# Variants of a minibinder against a YubB domain protein

The target is the YubB ferredoxin-like domain-containing protein from Weeksellaceae.

Target sequence: MANWCNNNVTFEGIEEQIQEVDTIFQKMIDKEQQEECGQLPNFIKEGNTYFFSIDQQGEGIYRYETKWVPNLEEVREIAQKVGITDFVHEYEELGNLIYGQAIYKEGTLIEYDLEDEDFEQYQWNEDDGTYTFAEEIYHSEWEILALLLEDRINNTK

Starting binder sequence: GPASREEMRQMFLAAAAEQGVPNAEELFVQFYDRTRALGLLGNMEPDFADYLIRKWLRAYKREQ

In silico complex, binder last:
Amino acid sequence: MANWCNNNVTFEGIEEQIQEVDTIFQKMIDKEQQEECGQLPNFIKEGNTYFFSIDQQGEGIYRYETKWVPNLEEVREIAQKVGITDFVHEYEELGNLIYGQAIYKEGTLIEYDLEDEDFEQYQWNEDDGTYTFAEEIYHSEWEILALLLEDRINNTK
Amino acid sequence: GPASREEMRQMFLAAAAEQGVPNAEELFVQFYDRTRALGLLGNMEPDFADYLIRKWLRAYKREQ
Repeated sequence: MANWCNNNVTFEGIEEQIQEVDTIFQKMIDKEQQEECGQLPNFIKEGNTYFFSIDQQGEGIYRYETKWVPNLEEVREIAQKVGITDFVHEYEELGNLIYGQAIYKEGTLIEYDLEDEDFEQYQWNEDDGTYTFAEEIYHSEWEILALLLEDRINNTK
Repeated sequence: GPASREEMRQMFLAAAAEQGVPNAEELFVQFYDRTRALGLLGNMEPDFADYLIRKWLRAYKREQ
């Protein structure tokens, strides 16, 4: 069984661009229902990381799964095809220590990833199911990961 | 199945060459030992291995 990486992509653009993105994704959603397999847009011939379980969260906003790793290049190709210059691609698979986001802005993609030493900055407390980070108690690992990622984004601009 | 140490080494050397990173043999040993310490070697399918290697090299270059 593959490790499934979670993806959330928010595209930003003018209404016509967002409608074109929505059309591309809806075609993949429809084909996934019919074929029951991973999907790529028809203009991507040799992508290696297919879209699975595609769910529209809003206009230009999509959640889906990929096997093992996020599909950063495939999303960039969709943006380039449509002429979109801005999106945020969030991704996560904690079993393999994947947590990050790729920010596409004015045609440039920058990846912000937690590193292995970030995951060492907090500890799971088996006895009560809480986490200790910076000498404080947290009830959600996700809260800690978000703080760590925000710090990297703010300090590497 | 999971990439072997030698397969990971070849992937690492290739990625380092593409990115102009010198001393790739020494760096591979550091990468591999750290990956083992994290318990990730059992999950090193080729796609994940490639992703992790490239991520490691980006972080390394950023710190140079």

Every structure and every effect on binding described here is a computed estimate, and none has been measured.

1. After R58→S, does the binder hold the target more or less avidly? Less avidly, by prediction. In the starting design, our first parent, R58 reaches from helix 3 to form salt bridges with the target's E111 and D113. Serine has neither the charge nor the length to do this, which probably explains the loss, though the variant cannot be placed reliably on the target.

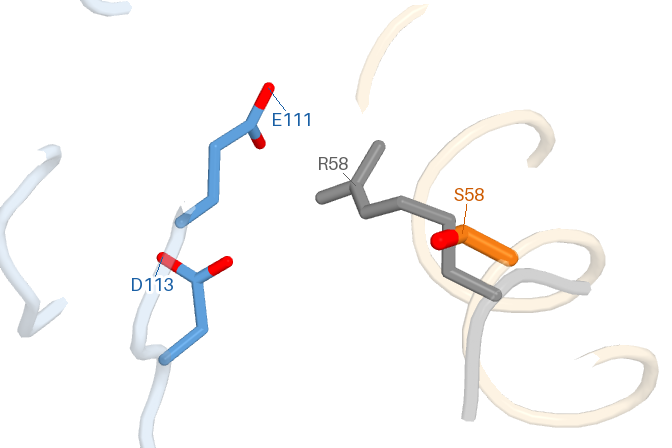
R58→S is shown with the old side chain in gray, the new one in orange and the target's E111 and D113 in blue. The close-ups each come from a single predicted structure, whose polar contacts are dashed; the text counts only contacts that most of the models share.

2. Is it worth making L40→N, Y51→R and R58→E together? Probably not; binding is predicted to fall sharply. The parent's loop residue L40 rests against target N96, while Y51 on helix 3 covers target V69, P70 and I98 and hydrogen bonds to D113. No dependable complex emerges for the variant. Arginine would bring charge to a nonpolar patch and glutamate would face the acids that R58 pairs with, but the blame cannot be divided.

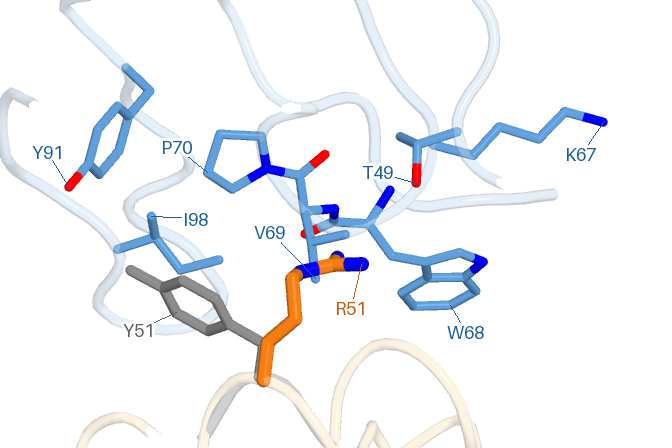
Y51→R is shown near target W68, V69, P70 and I98, with the variant laid onto the parent's pose.

3. Would a variant with R58→K and A59→T be a stronger or a weaker candidate? Weaker, the prediction says, and its binding mode is uncertain. Lysine keeps the positive charge but may not span target E111 and D113 as arginine's broad tip does. Next door on helix 3, A59 only grazes target E115, and the branched threonine is less comfortable in a helix. Either substitution could be responsible.

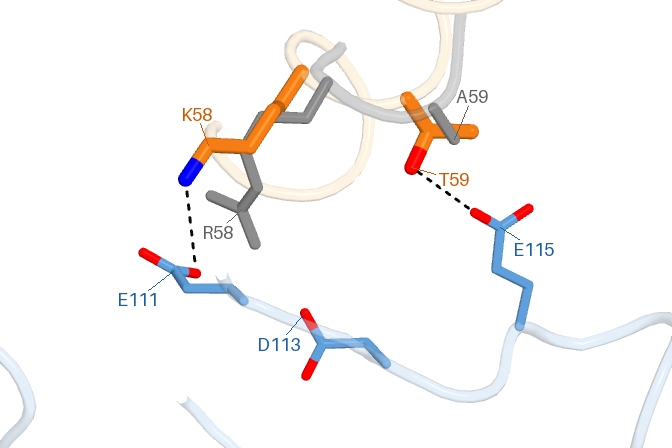
R58→K and A59→T appear with target E111, D113 and E115.

4. With L40→Q, Y51→L and A59→K, does binding tighten or loosen? It is expected to loosen greatly. Glutamine puts a polar group where L40 meets target N96, and lysine adds bulk near target E115. Leucine at 51 remains hydrophobic, but gives up the ring lying over target V69, P70 and I98, along with the hydrogen bond to D113. Poorer packing is a plausible cause, although the new contacts cannot be established.

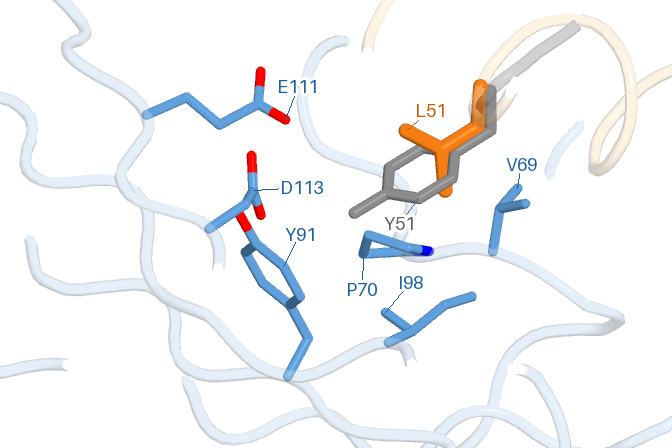
Y51→L is drawn among target V69, P70, I98 and D113.

5. Suppose we combine R34→E, N43→Y and K55→T: is that worthwhile? Probably not, as a large loss of binding is predicted, with no trustworthy placement. R34 on helix 2 forms salt bridges with target D116 and E120, which would likely repel a glutamate. In the loop, tyrosine replaces an amide that hydrogen bonds to target N96. On helix 3, threonine is probably too short to reach the backbone of target L114 as K55 does.

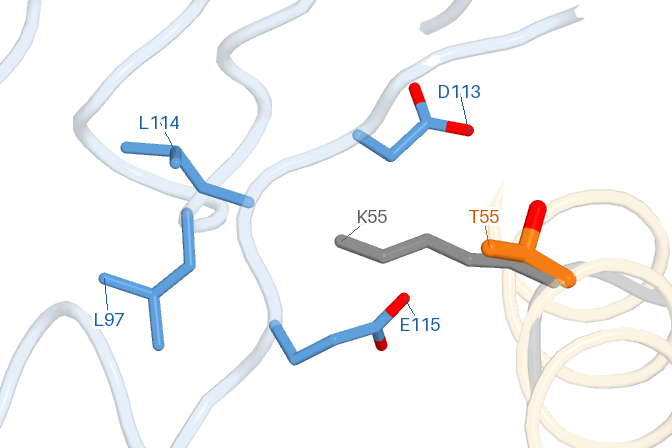
K55→T is shown near target L97, D113, L114 and E115, with the variant superimposed on the parent's pose.

6. Do F48→L and E63→R make a stronger or a weaker candidate? A stronger one, as modelled. Both sit on helix 3. F48 lies against target V69, N96 and I98, whereas leucine keeps V69 and N96 and exchanges I98 for W68. E63 has no lasting partner, but arginine forms a salt bridge with target E115. The binder's K55 also gains a hydrogen bond to the backbone of target L97. Better fit and better charge matching may both contribute, and this variant becomes the parent.

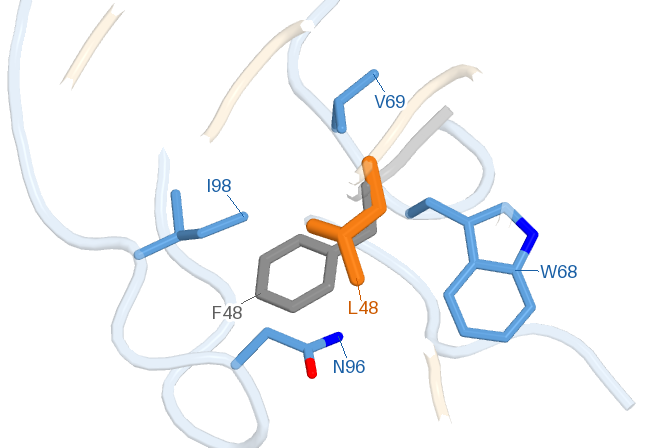
F48→L is shown beside target W68, V69, N96 and I98.

7. After L40→H alone, is the target bound more or less avidly? Far less avidly, according to the prediction. Leucine in this loop sits against target N96, and with histidine there the binder has no well-defined position. A flat, polar ring presumably cannot reproduce leucine's fit. Notice that a polar target residue does not necessarily call for a polar partner.

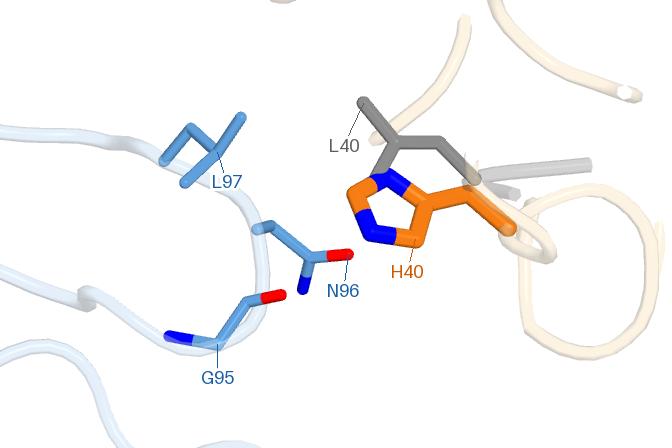
L40→H appears next to target G95, N96 and L97.

8. Would N43→M, Y51→W and K55→I pay off? It seems not; predicted binding drops steeply, and the bound arrangement is unclear. In this parent, N43 leans on target W68, and K55 hydrogen bonds to the backbone of target L97 and L114, which an isoleucine side chain cannot do. Tryptophan may be too large for tyrosine's place on target V69, P70 and I98. What methionine contributes is unknown.

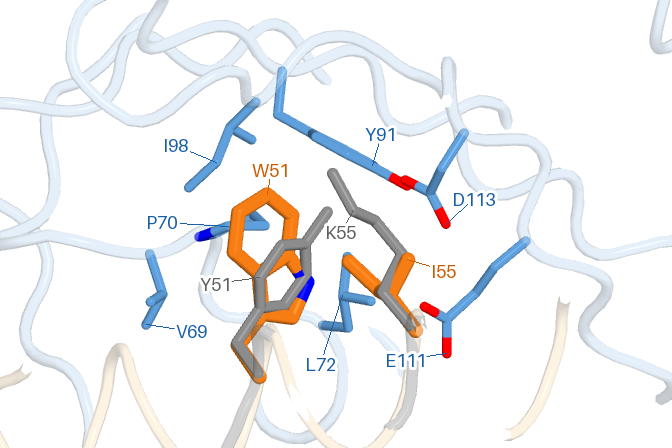
Y51→W and K55→I are shown near target V69, P70, I98 and D113, with the variant laid onto the parent's pose.

9. Is the variant carrying K55→H and R62→N a stronger or a weaker prospect? Much weaker, by computation. Histidine is shorter than lysine and mostly uncharged, so it may miss the backbone of target L97 and L114. Farther along helix 3, asparagine gives up R62's salt bridge with target E115, but also removes a positive charge near target R152. Without a reliable structure or separate substitutions, these effects remain entangled.

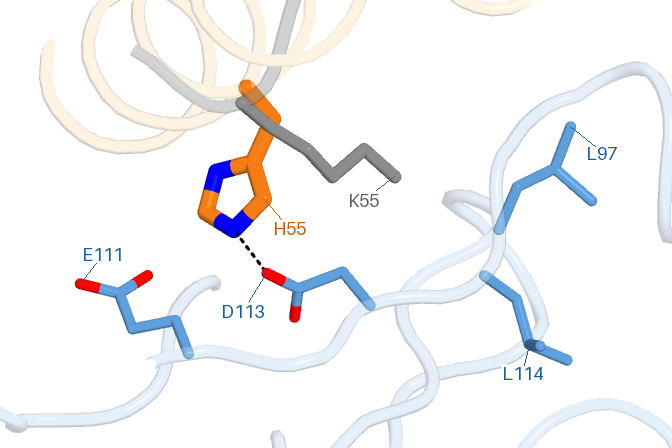
K55→H is drawn with target L97, E111, D113 and L114.

10. Does N43→H make the binder grip more or less firmly? Less firmly, the modelling suggests. This loop position trades asparagine's contact with target W68 for a hydrogen bond from histidine to target N96. Elsewhere, the binder's A59 loses its contact with target E115. The new hydrogen bond apparently does not repay the lost packing.

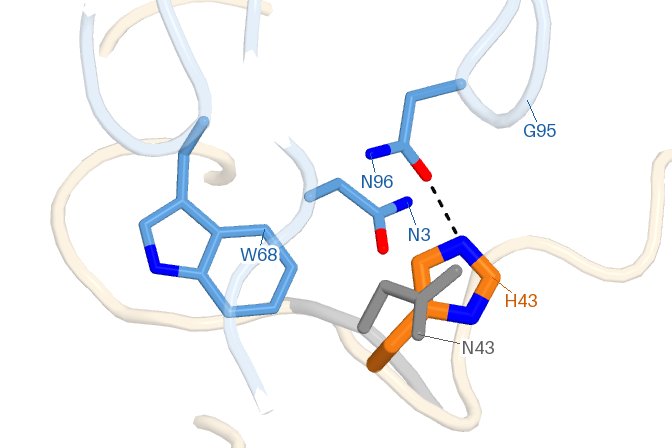
N43→H is shown among target N3, W68, G95 and N96.

11. What about R36→D, G42→P and R62→G: are they worth making? Probably, yes; a gain in binding is predicted. Neither position 36 on helix 2 nor position 42 in the loop touches the target consistently, before or after. Glycine at 62 loses the salt bridge with target E115 but ends the close approach to the like charge of target R152. The binder's N43 also leaves target W68. The contacts alone do not explain the gain, though reduced repulsion or a loop stiffened by proline might. All three substitutions pass into the new parent.

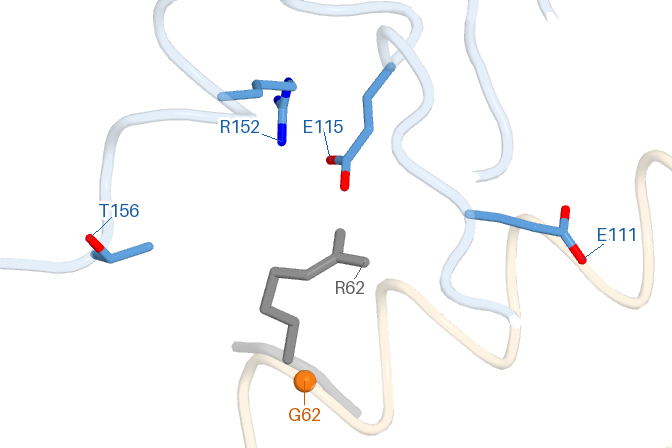
R62→G appears with target E111, E115, R152 and T156.

12. Would the D47→I variant be a stronger or a weaker candidate? Stronger, by prediction. Aspartate, near the start of helix 3, only brushes target V69, while isoleucine settles against target N48, W68 and V69. A branched hydrocarbon probably suits this largely nonpolar surface better than a charged group that prefers water. That seems to outweigh the loss of the hydrogen bond between binder Y51 and target D113, and the variant becomes the parent.

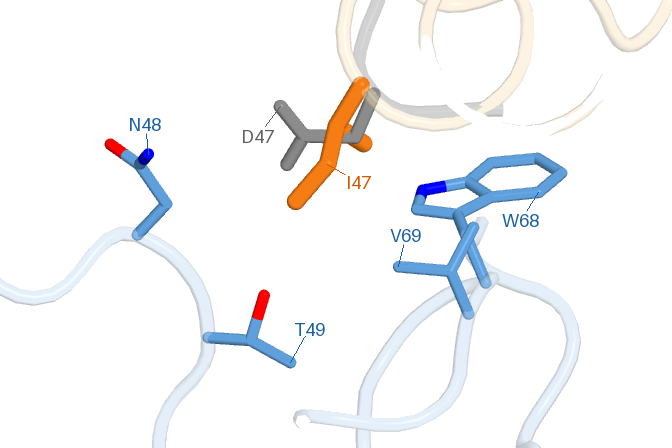
D47→I is shown beside target N48, T49, W68 and V69.

13. After I47→N and R58→Y, is binding more or less avid? Much less, as computed. Asparagine still touches target W68 and hydrogen bonds to the backbone of K67, but surrenders isoleucine's contacts with target N48 and V69. Tyrosine merely skims target E111, where arginine bridges both E111 and D113. Helix 3 thus loses packing at one site and charge pairing at another, and both likely matter.

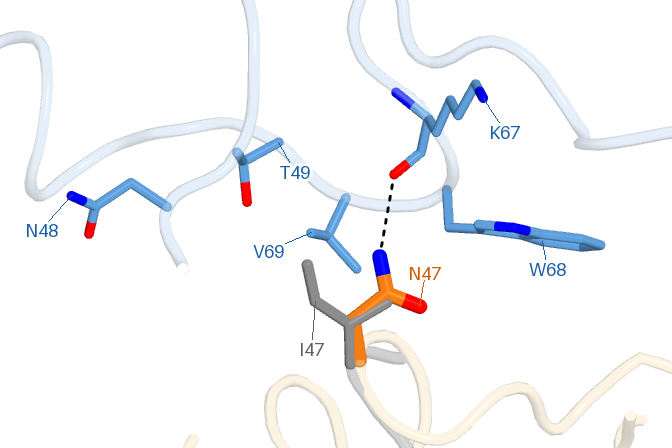
I47→N is drawn with target N48, K67, W68 and V69.

14. Is there anything to gain from A3→P with L38→K? Probably not; binding is expected to fall a long way. Loop position 3 has no steady contact with the target in either form. On helix 2, lysine keeps leucine's contacts with target L97 and D116 and even adds a salt bridge to D116. However, binder N43 loses the hydrogen bond it makes to target N96 in this parent. These contacts hardly account for so large a drop. Partly burying a charge beside target L97 may be costly, and an effect of proline cannot be excluded.

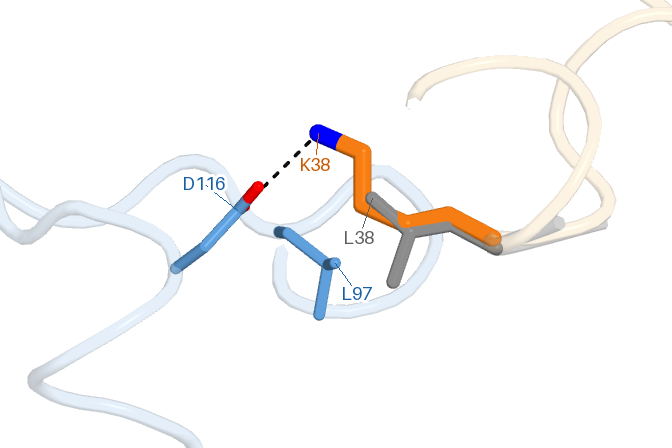
L38→K appears next to target L97 and D116.

15. Would R34→E, L48→I and L52→Y strengthen or weaken the candidate? They are predicted to weaken it greatly, leaving no credible bound structure. Glutamate again reverses the charge facing target D116 and E120. On helix 3, isoleucine alters the shape presented to target W68, V69 and N96, while tyrosine may crowd the spot where L52 lightly touches target N96 and I98. The charge reversal is a natural suspect, but it is never tested alone.

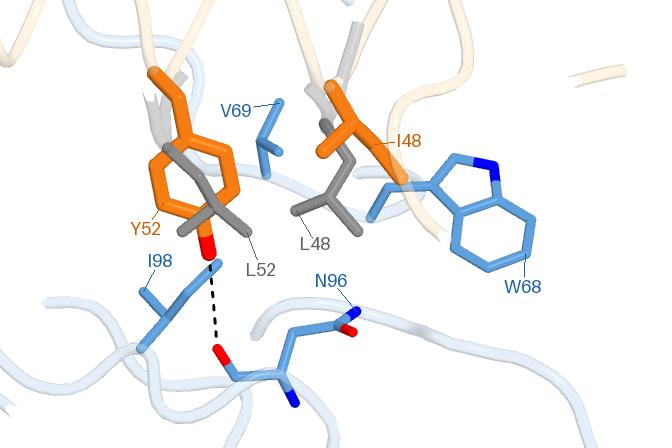
L48→I and L52→Y are shown with target W68, V69, N96 and I98.

16. With L40→R, does the binder hold on more or less tightly? Far less tightly, the prediction indicates. Arginine lies against target L97 in place of leucine's partner, N96. Its neighbors suffer too: binder L38 leaves target L97 and D116, and binder N43 loses its hydrogen bond to N96. Together with the histidine result, this suggests that a compact, nonpolar leucine helps seat both the loop and the end of helix 2.

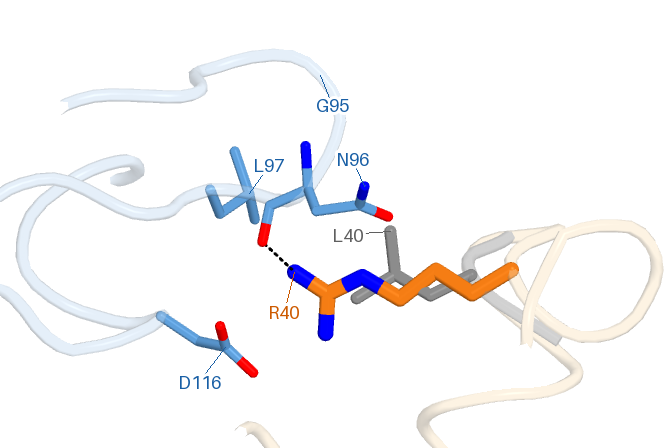
L40→R is drawn among target G95, N96, L97 and D116.

The best design overall is variant 12, which is predicted to bind far better than the start. It carries R36→D, G42→P, D47→I, F48→L, R62→G and E63→R, and its interface is modelled with confidence.

Final binder sequence: GPASREEMRQMFLAAAAEQGVPNAEELFVQFYDRTDALGLLPNMEPILADYLIRKWLRAYKGRQ

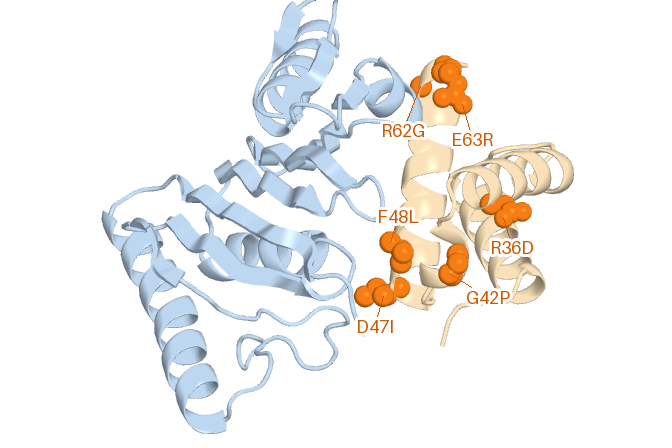
The whole final complex is shown with the target in pale blue, the binder in pale orange and the side chains that differ from the start as orange spheres.

What, then, does this target want? The predictions favor a hydrophobic face on helix 3, with binder I47, L48 and Y51 covering target W68, V69, P70 and I98. Isoleucine at 47 is the one gain shown by a single substitution. They also favor leucines at binder positions 38 and 40, against target L97 and N96, and asparagine over histidine at 43.

Around this packing, the predictions favor long, positive side chains. Binder R34 pairs with target D116 and E120, R58 with E111 and D113, and R63 with E115, while binder K55 reaches the target backbone at L97 and L114. Arginine at binder position 62, close to target R152, appears dispensable.

They argue against shortening or reversing the charged anchors and against polar or charged replacements in the packing positions, most directly at 58 and 40, where substitutions are tested alone. An added salt bridge or hydrogen bond does not ensure better predicted binding when other contacts are lost along the way.